Side-chain swaps in a minibinder against a bacterial DUF4252 domain-containing protein

Target sequence: MTKLIHIVFFFLFATLFGYAQNESLDKLIEKFGSKEGFTTVSLKDPAVMLSEMSDVKDQGALKNALAGVDNLKILSFARGKSKNPGEGLLFIKDVRKFEPGAGFSTIMNMNDKESNIKVMVKKQGEKISDFVMTVAGPQEAVIIWMDGTINLKQISTIGKLLNIKGADKIKDLE

Starting binder sequence, 63 residues: SLSLFVYDKDGNLVGRSPDISDLPSDSPLVLLALKMKAVSEQRDYFKAKGINPDDLTFKFKEV

The predicted pose of the binder on its target:
Amino acid sequence: MTKLIHIVFFFLFATLFGYAQNESLDKLIEKFGSKEGFTTVSLKDPAVMLSEMSDVKDQGALKNALAGVDNLKILSFARGKSKNPGEGLLFIKDVRKFEPGAGFSTIMNMNDKESNIKVMVKKQGEKISDFVMTVAGPQEAVIIWMDGTINLKQISTIGKLLNIKGADKIKDLE
Amino acid sequence: SLSLFVYDKDGNLVGRSPDISDLPSDSPLVLLALKMKAVSEQRDYFKAKGINPDDLTFKFKEV
Repeated sequence: MTKLIHIVFFFLFATLFGYAQNESLDKLIEKFGSKEGFTTVSLKDPAVMLSEMSDVKDQGALKNALAGVDNLKILSFARGKSKNPGEGLLFIKDVRKFEPGAGFSTIMNMNDKESNIKVMVKKQGEKISDFVMTVAGPQEAVIIWMDGTINLKQISTIGKLLNIKGADKIKDLE
Repeated sequence: SLSLFVYDKDGNLVGRSPDISDLPSDSPLVLLALKMKAVSEQRDYFKAKGINPDDLTFKFKEV
């Protein structure tokens, strides 16, 4: 084989690995995201979108907390009014076991009777590049994935402002 | 239910998003994220039509 062929093959592999950043969540969105009781959000530059809105309570604090976030993805299930939870119970079990992929460390794992909250982060050097939070109760679950340059102290501010139990403890984990 | 109304720089109504209604979750985070998503989708729509989305105003209203 020529040296040129090896170089081209290397570049193709590097490109493929770079595109798999949140593949684990994308698989769950594909499996569950369009089903009854599920809500999906995939959003670029959430702080910019927030600043375009009027009449947002605590807009300045929310904007500051999201400032480093390049991409926001949410997959949420709640039973709501449905008699039949359908695949939502399978999703809740999947959330409890969710692993975002290589390079993540669990920095918070809280159990509260029938609920579990996990926070997992991925670092590049001294900076946090990815933040994943999972919340799993008996009838609901949420996965939140943010990527960019993540500030845990600012993220804990969002948790307080949006009444996410346990999220205010994130600032203490740096 | 909430709907996003889009106004041009002269105050004319130029767009409206689908309603946000009957959410299975009461989560303020999910609602906020859906609002941000609606703004993003409207901005992309007008940008594709050759309109600078920075010239637009976005307001949520109960409907």

The site on the target combined a sheet surface, including Thr39, Val41, Ile74 and Ala78, with largely hydrophobic helical stretches around Met49, Leu50 and Leu162. The target's Glu52 and Met53 lay alongside. The binder met this site mainly through its first helix. All structures and binding effects described here were computed, and however plausible, none was measured. Each design was compared with its parent, the best design up to that point.

The first design put asparagine in place of the binder's Val30, a helix residue that rested on target Thr39. With this swap present, the binder's hold was predicted to loosen sharply. No reliable bound arrangement emerged. Asparagine is close to valine in size but polar, and its amide probably found no partners to replace the water it would lose on burial.

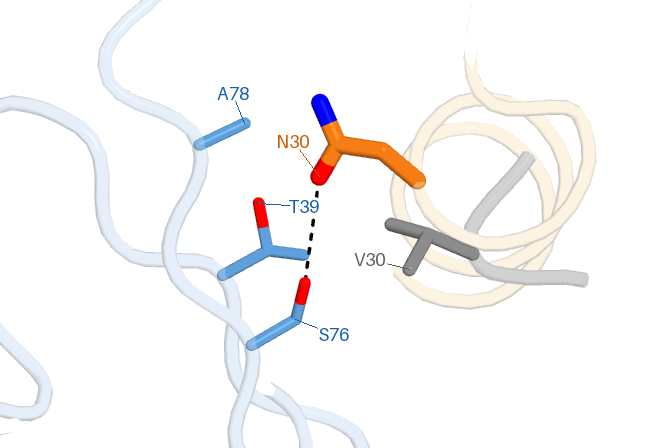
Asparagine (orange) in place of Val30 (gray), with target Thr39, Ser76 and Ala78 (blue). These views use one predicted model apiece and draw its polar contacts as dashes; the text goes by what most predictions agree on, which may be fewer bonds.

Next came tryptophan in place of the binder's Ser40, which touched target Met49. Judged against the parent, it conferred greatly diminished predicted binding. The model could not place the binder with confidence, perhaps because an indole ring needed far more room than serine had occupied.

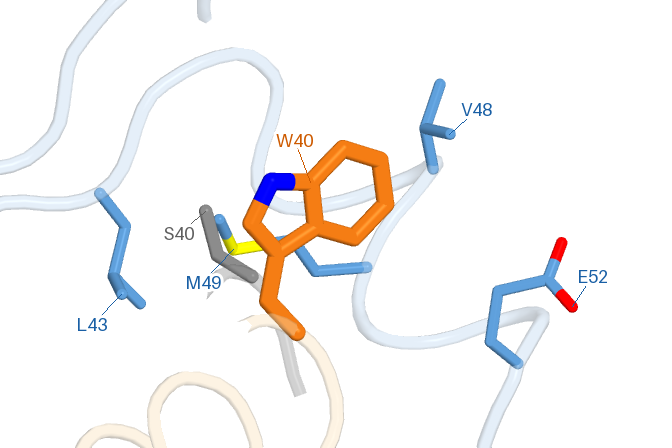
Tryptophan in place of Ser40, with target Leu43, Val48, Met49 and Glu52.

Isoleucine was then tried in place of the binder's Val39, which lay against target Glu52 and Met53. The computed outcome was a gain, and this design became the parent. Ile39 kept the same partners, while binder Leu32 also came to rest on Met53. The extra carbon likely filled out the packing around that methionine.

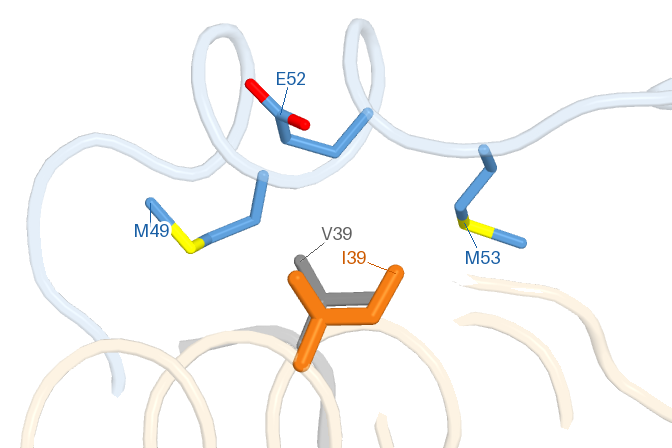
Isoleucine in place of Val39, with target Met49, Glu52 and Met53.

The following design had glutamine in place of the binder's Lys37, which hydrogen-bonded to the backbone of target Thr40. The modelled hold tightened, and the swap was carried forward alongside Ile39. Gln37 packed against target Val41 and bonded to the backbone of Ser42 instead. A shorter, neutral side chain may have settled against this strand more easily than a charged one.

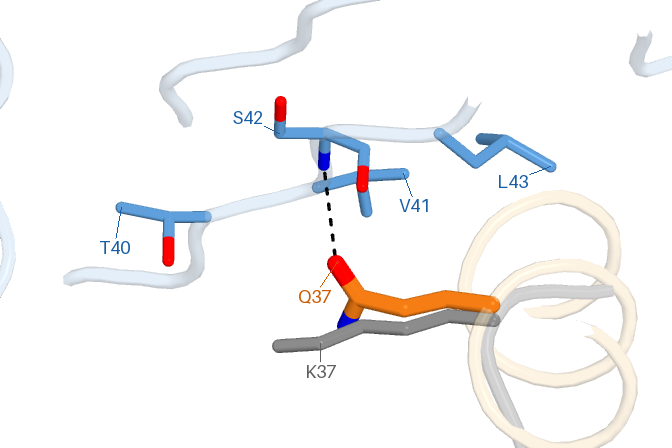
Glutamine in place of Lys37, with target Thr40, Val41, Ser42 and Leu43.

Histidine in place of the binder's Val30 revisited the contact with target Thr39. Against the parent, predicted binding was much weaker. His30 touched target Ile74 instead, binder Ile39 shifted from Glu52 to Met49, and binder Asp22 met target Lys81. These distant changes suggested that the polar ring had altered how the whole binder sat.

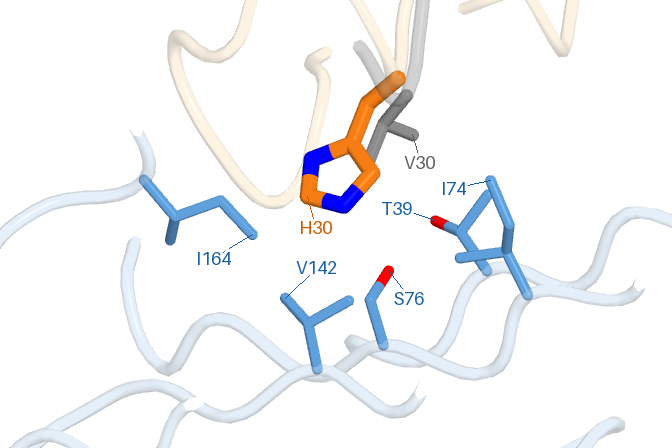
Histidine in place of Val30, with target Thr39, Ile74, Ser76, Val142 and Ile164.

Another design set phenylalanine in place of the same Val30, over target Thr39. The computed outcome was a large loss. The ring reached target Thr39, Val41, Ile74 and Ser76, and binder Ser27 gained backbone hydrogen bonds to target Leu161 and Leu162. However, binder Leu29 left Ile144, Ile39 left Glu52, and Arg43 left Met49. The bulky ring probably won its contacts by displacing the helix, so hydrophobicity alone was not enough here.

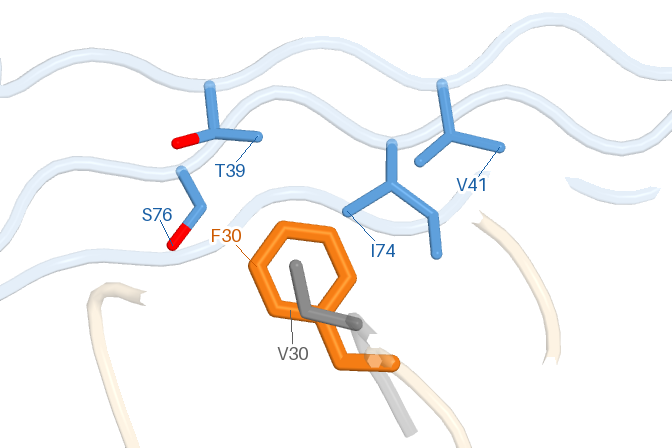
Phenylalanine in place of Val30, with target Thr39, Val41, Ile74 and Ser76.

Methionine in place of the binder's Gln37 changed the residue that touched target Val41 and bonded to the Ser42 backbone. The predicted hold stayed about the same, and glutamine was retained. Met37 packed on both residues without the hydrogen bond. Either nonpolar contact made up for that bond, or the bond had contributed little.

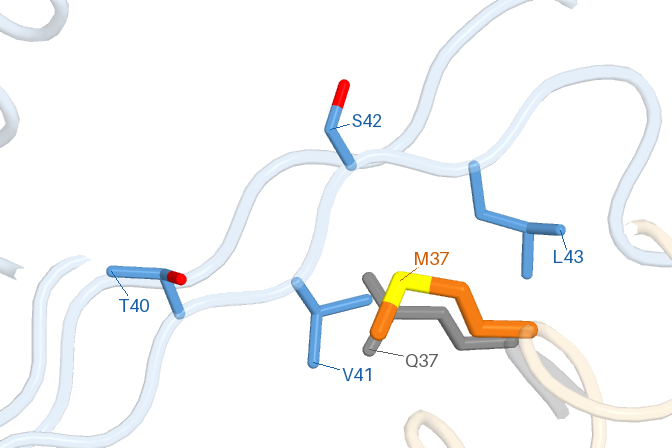
Methionine in place of Gln37, with target Thr40, Val41, Ser42 and Leu43.

Phenylalanine was next put in place of the binder's Lys35, which leaned on target Met53. Judged against the parent, it conferred far poorer modelled binding. No dependable pose was found. Lysine can offer its flexible carbon chain to a methionine while keeping its charge in water, which a rigid ring could presumably not imitate.

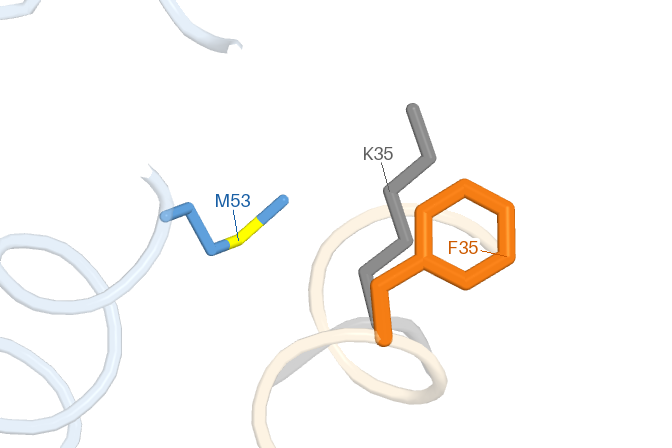
Phenylalanine in place of Lys35, with target Met53.

Serine in place of Leu56 altered a binder loop residue that only grazed target Glu52. The predicted outcome was a heavy loss. Ser56 made no lasting contact with the target, and binder Pro24 came away from target Ala78. The contacts hardly explained so large an effect, though leucine may have supported the binder's own fold.

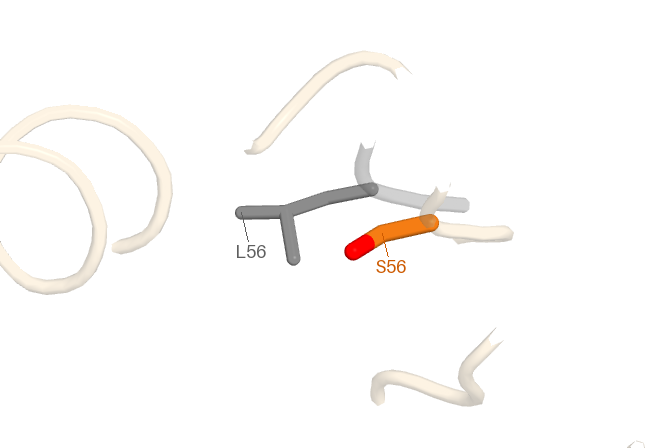
Serine in place of Leu56, with no target residue near enough to draw.

Aspartate was tried in place of the binder's Met36, which nestled among target Pro46, Met49, Leu50 and Leu66. With it present, the hold was expected to loosen greatly. The complex had no convincing pose. The likely cause was that a short, charged side chain left this oily pocket unfilled and was costly to remove from water.

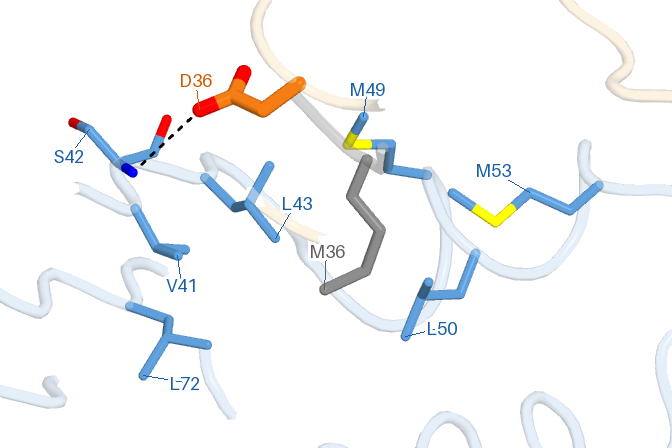
Aspartate in place of Met36, with target residues including Leu43, Met49, Leu50 and Met53.

Isoleucine then went in place of the binder's Val30, beside target Thr39. Relative to the parent, it conferred improved predicted binding, and it joined Gln37 and Ile39 in the new parent. Ile30 kept Thr39 and added Ile74, while binder Leu29 traded target Ile144 for Leu161. Histidine and phenylalanine had also reached Ile74, so that contact alone was not the explanation. Isoleucine probably suited the spot because it extended valine modestly while remaining branched and nonpolar.

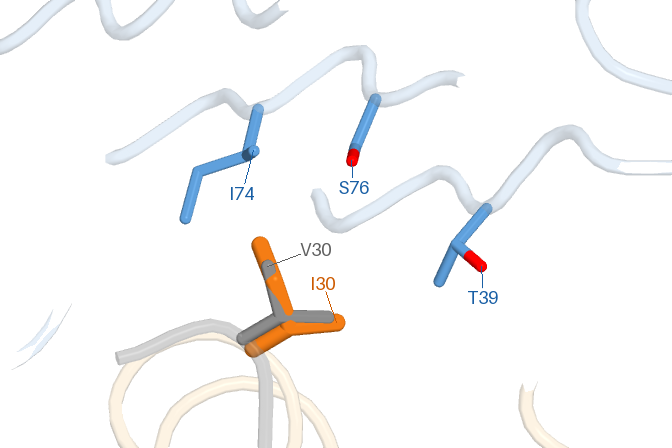
Isoleucine in place of Val30, with target Thr39, Ile74 and Ser76.

The next design carried phenylalanine in place of the binder's Leu32, which touched target Met53 and Leu62. The computed outcome was a steep loss. Phe32 kept those partners and added Leu50 and Leu66, and binder Met36 picked up target Leu43. The longer contact list did not account for the result, although the ring may have crowded a space that leucine already fitted.

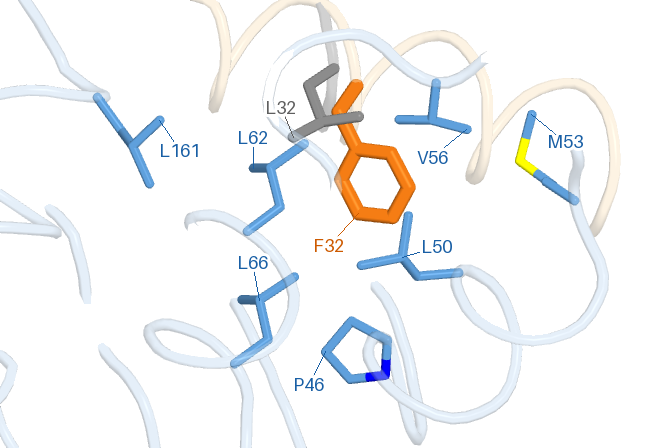
Phenylalanine in place of Leu32, with target residues including Leu50, Met53, Leu62 and Leu66.

Isoleucine in place of the binder's Ala33 changed the residue facing target Val41. The modelled hold became far looser, and no trustworthy pose remained. Alanine likely let the helix lie close to the sheet, leaving little room for a branched side chain.

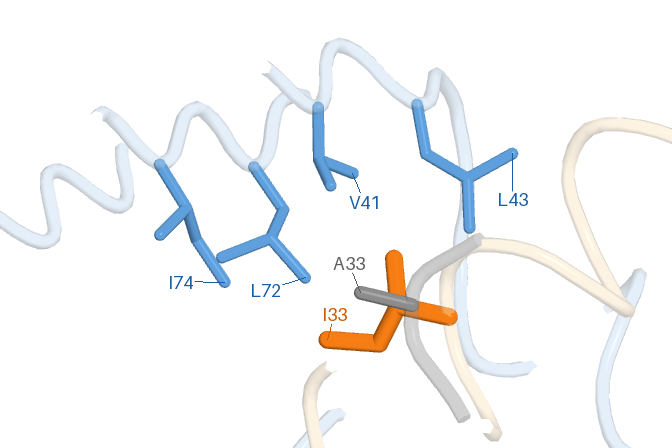
Isoleucine in place of Ala33, with target Val41, Leu43, Leu72 and Ile74.

Proline was then put in place of the binder's Leu56, at its faint contact with target Glu52. Judged against the parent, predicted binding was severely diminished. The binder could not be positioned reliably. Proline restricts the backbone, but serine had also fared badly, so the loss of leucine's support within the binder was a plausible common cause.

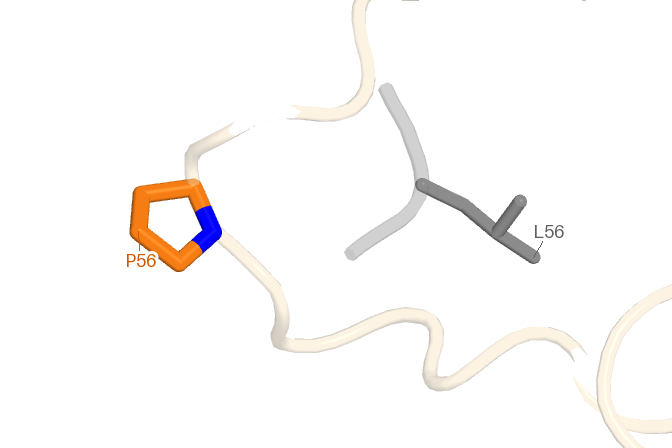
Proline in place of Leu56, overlaid on the earlier design's pose, with no target residue near enough to draw.

Aspartate in place of the binder's Met36 was tried again, now in the parent containing Ile30, where the methionine still met target Pro46, Met49, Leu50 and Leu66. The computed outcome was a large loss, again without a credible pose. The improvement at position 30 apparently could not offset a charge in this pocket.

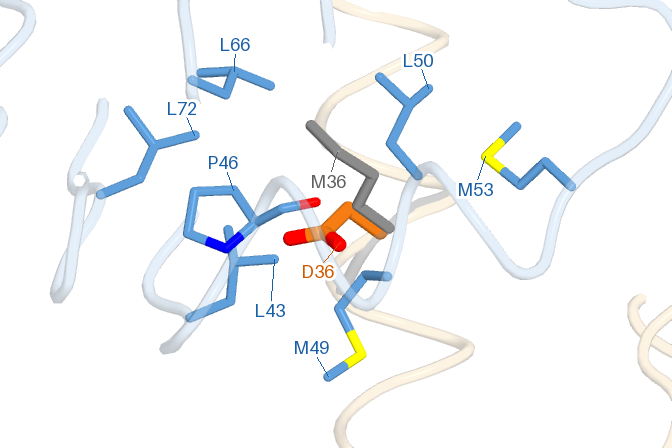
Aspartate in place of Met36, overlaid on the earlier design's pose, with target residues including Pro46, Met49, Leu50 and Leu66.

Phenylalanine in place of the binder's Ala38 changed a helix position with no consistent target contact. With this swap, the hold was predicted to slacken greatly. Phe38 made no stable contact either. Elsewhere, binder Pro24 moved from target Ala78 to Thr39, Met36 lost Leu66, Ile30 gained Leu162, and Asp26 formed a salt bridge with target Lys81. The ring may have disturbed the binder's own packing and so shifted the interface indirectly.

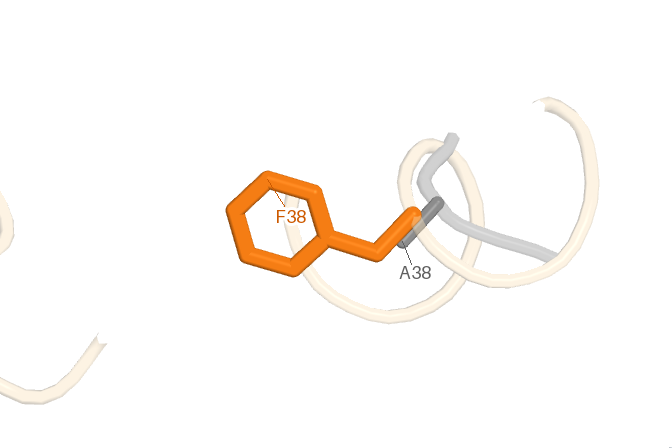
Phenylalanine in place of Ala38, with no target residue near enough to draw.

The best design overall had isoleucine in place of Val30, glutamine in place of Lys37 and isoleucine in place of Val39. Its predicted binding was far better than that of the starting binder, and its interface was modelled with confidence.

Final binder sequence: SLSLFVYDKDGNLVGRSPDISDLPSDSPLILLALKMQAISEQRDYFKAKGINPDDLTFKFKEV

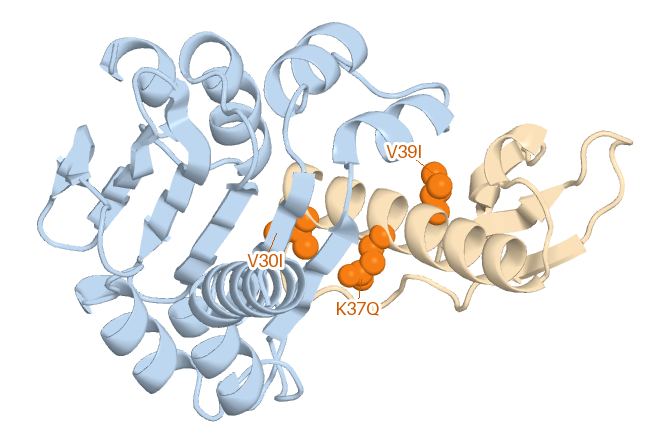
The final complex, with the target pale blue, the binder pale orange and the side chains that differ from the start as orange spheres.

For this target, the predictions favored a closely fitted helix with moderately sized nonpolar side chains. On the sheet side, that meant isoleucine at binder position 30 against target Thr39 and Ile74, alanine at 33 against Val41, and glutamine or methionine at 37 along Val41 and Ser42. On the helical side, it meant leucine at 32 against Met53 and Leu62, methionine at 36 in the pocket around Leu50, isoleucine at 39 against Met49, Glu52 and Met53, and the original lysine at 35 and serine at 40. Binder Leu29 against target Ile158, Leu161 and Leu162, Leu34 against Thr39 and Val41, and the salt bridge from Arg43 to Glu52 also belonged to the modelled interface, though none was varied. The predictions weighed against polar residues at 30, aspartate at 36, added bulk at 33, and aromatic rings at 30, 32, 35, 38 or 40, even where a ring touched more of the target. They also favored keeping Ala38 and Leu56, although these had little or no contact with it.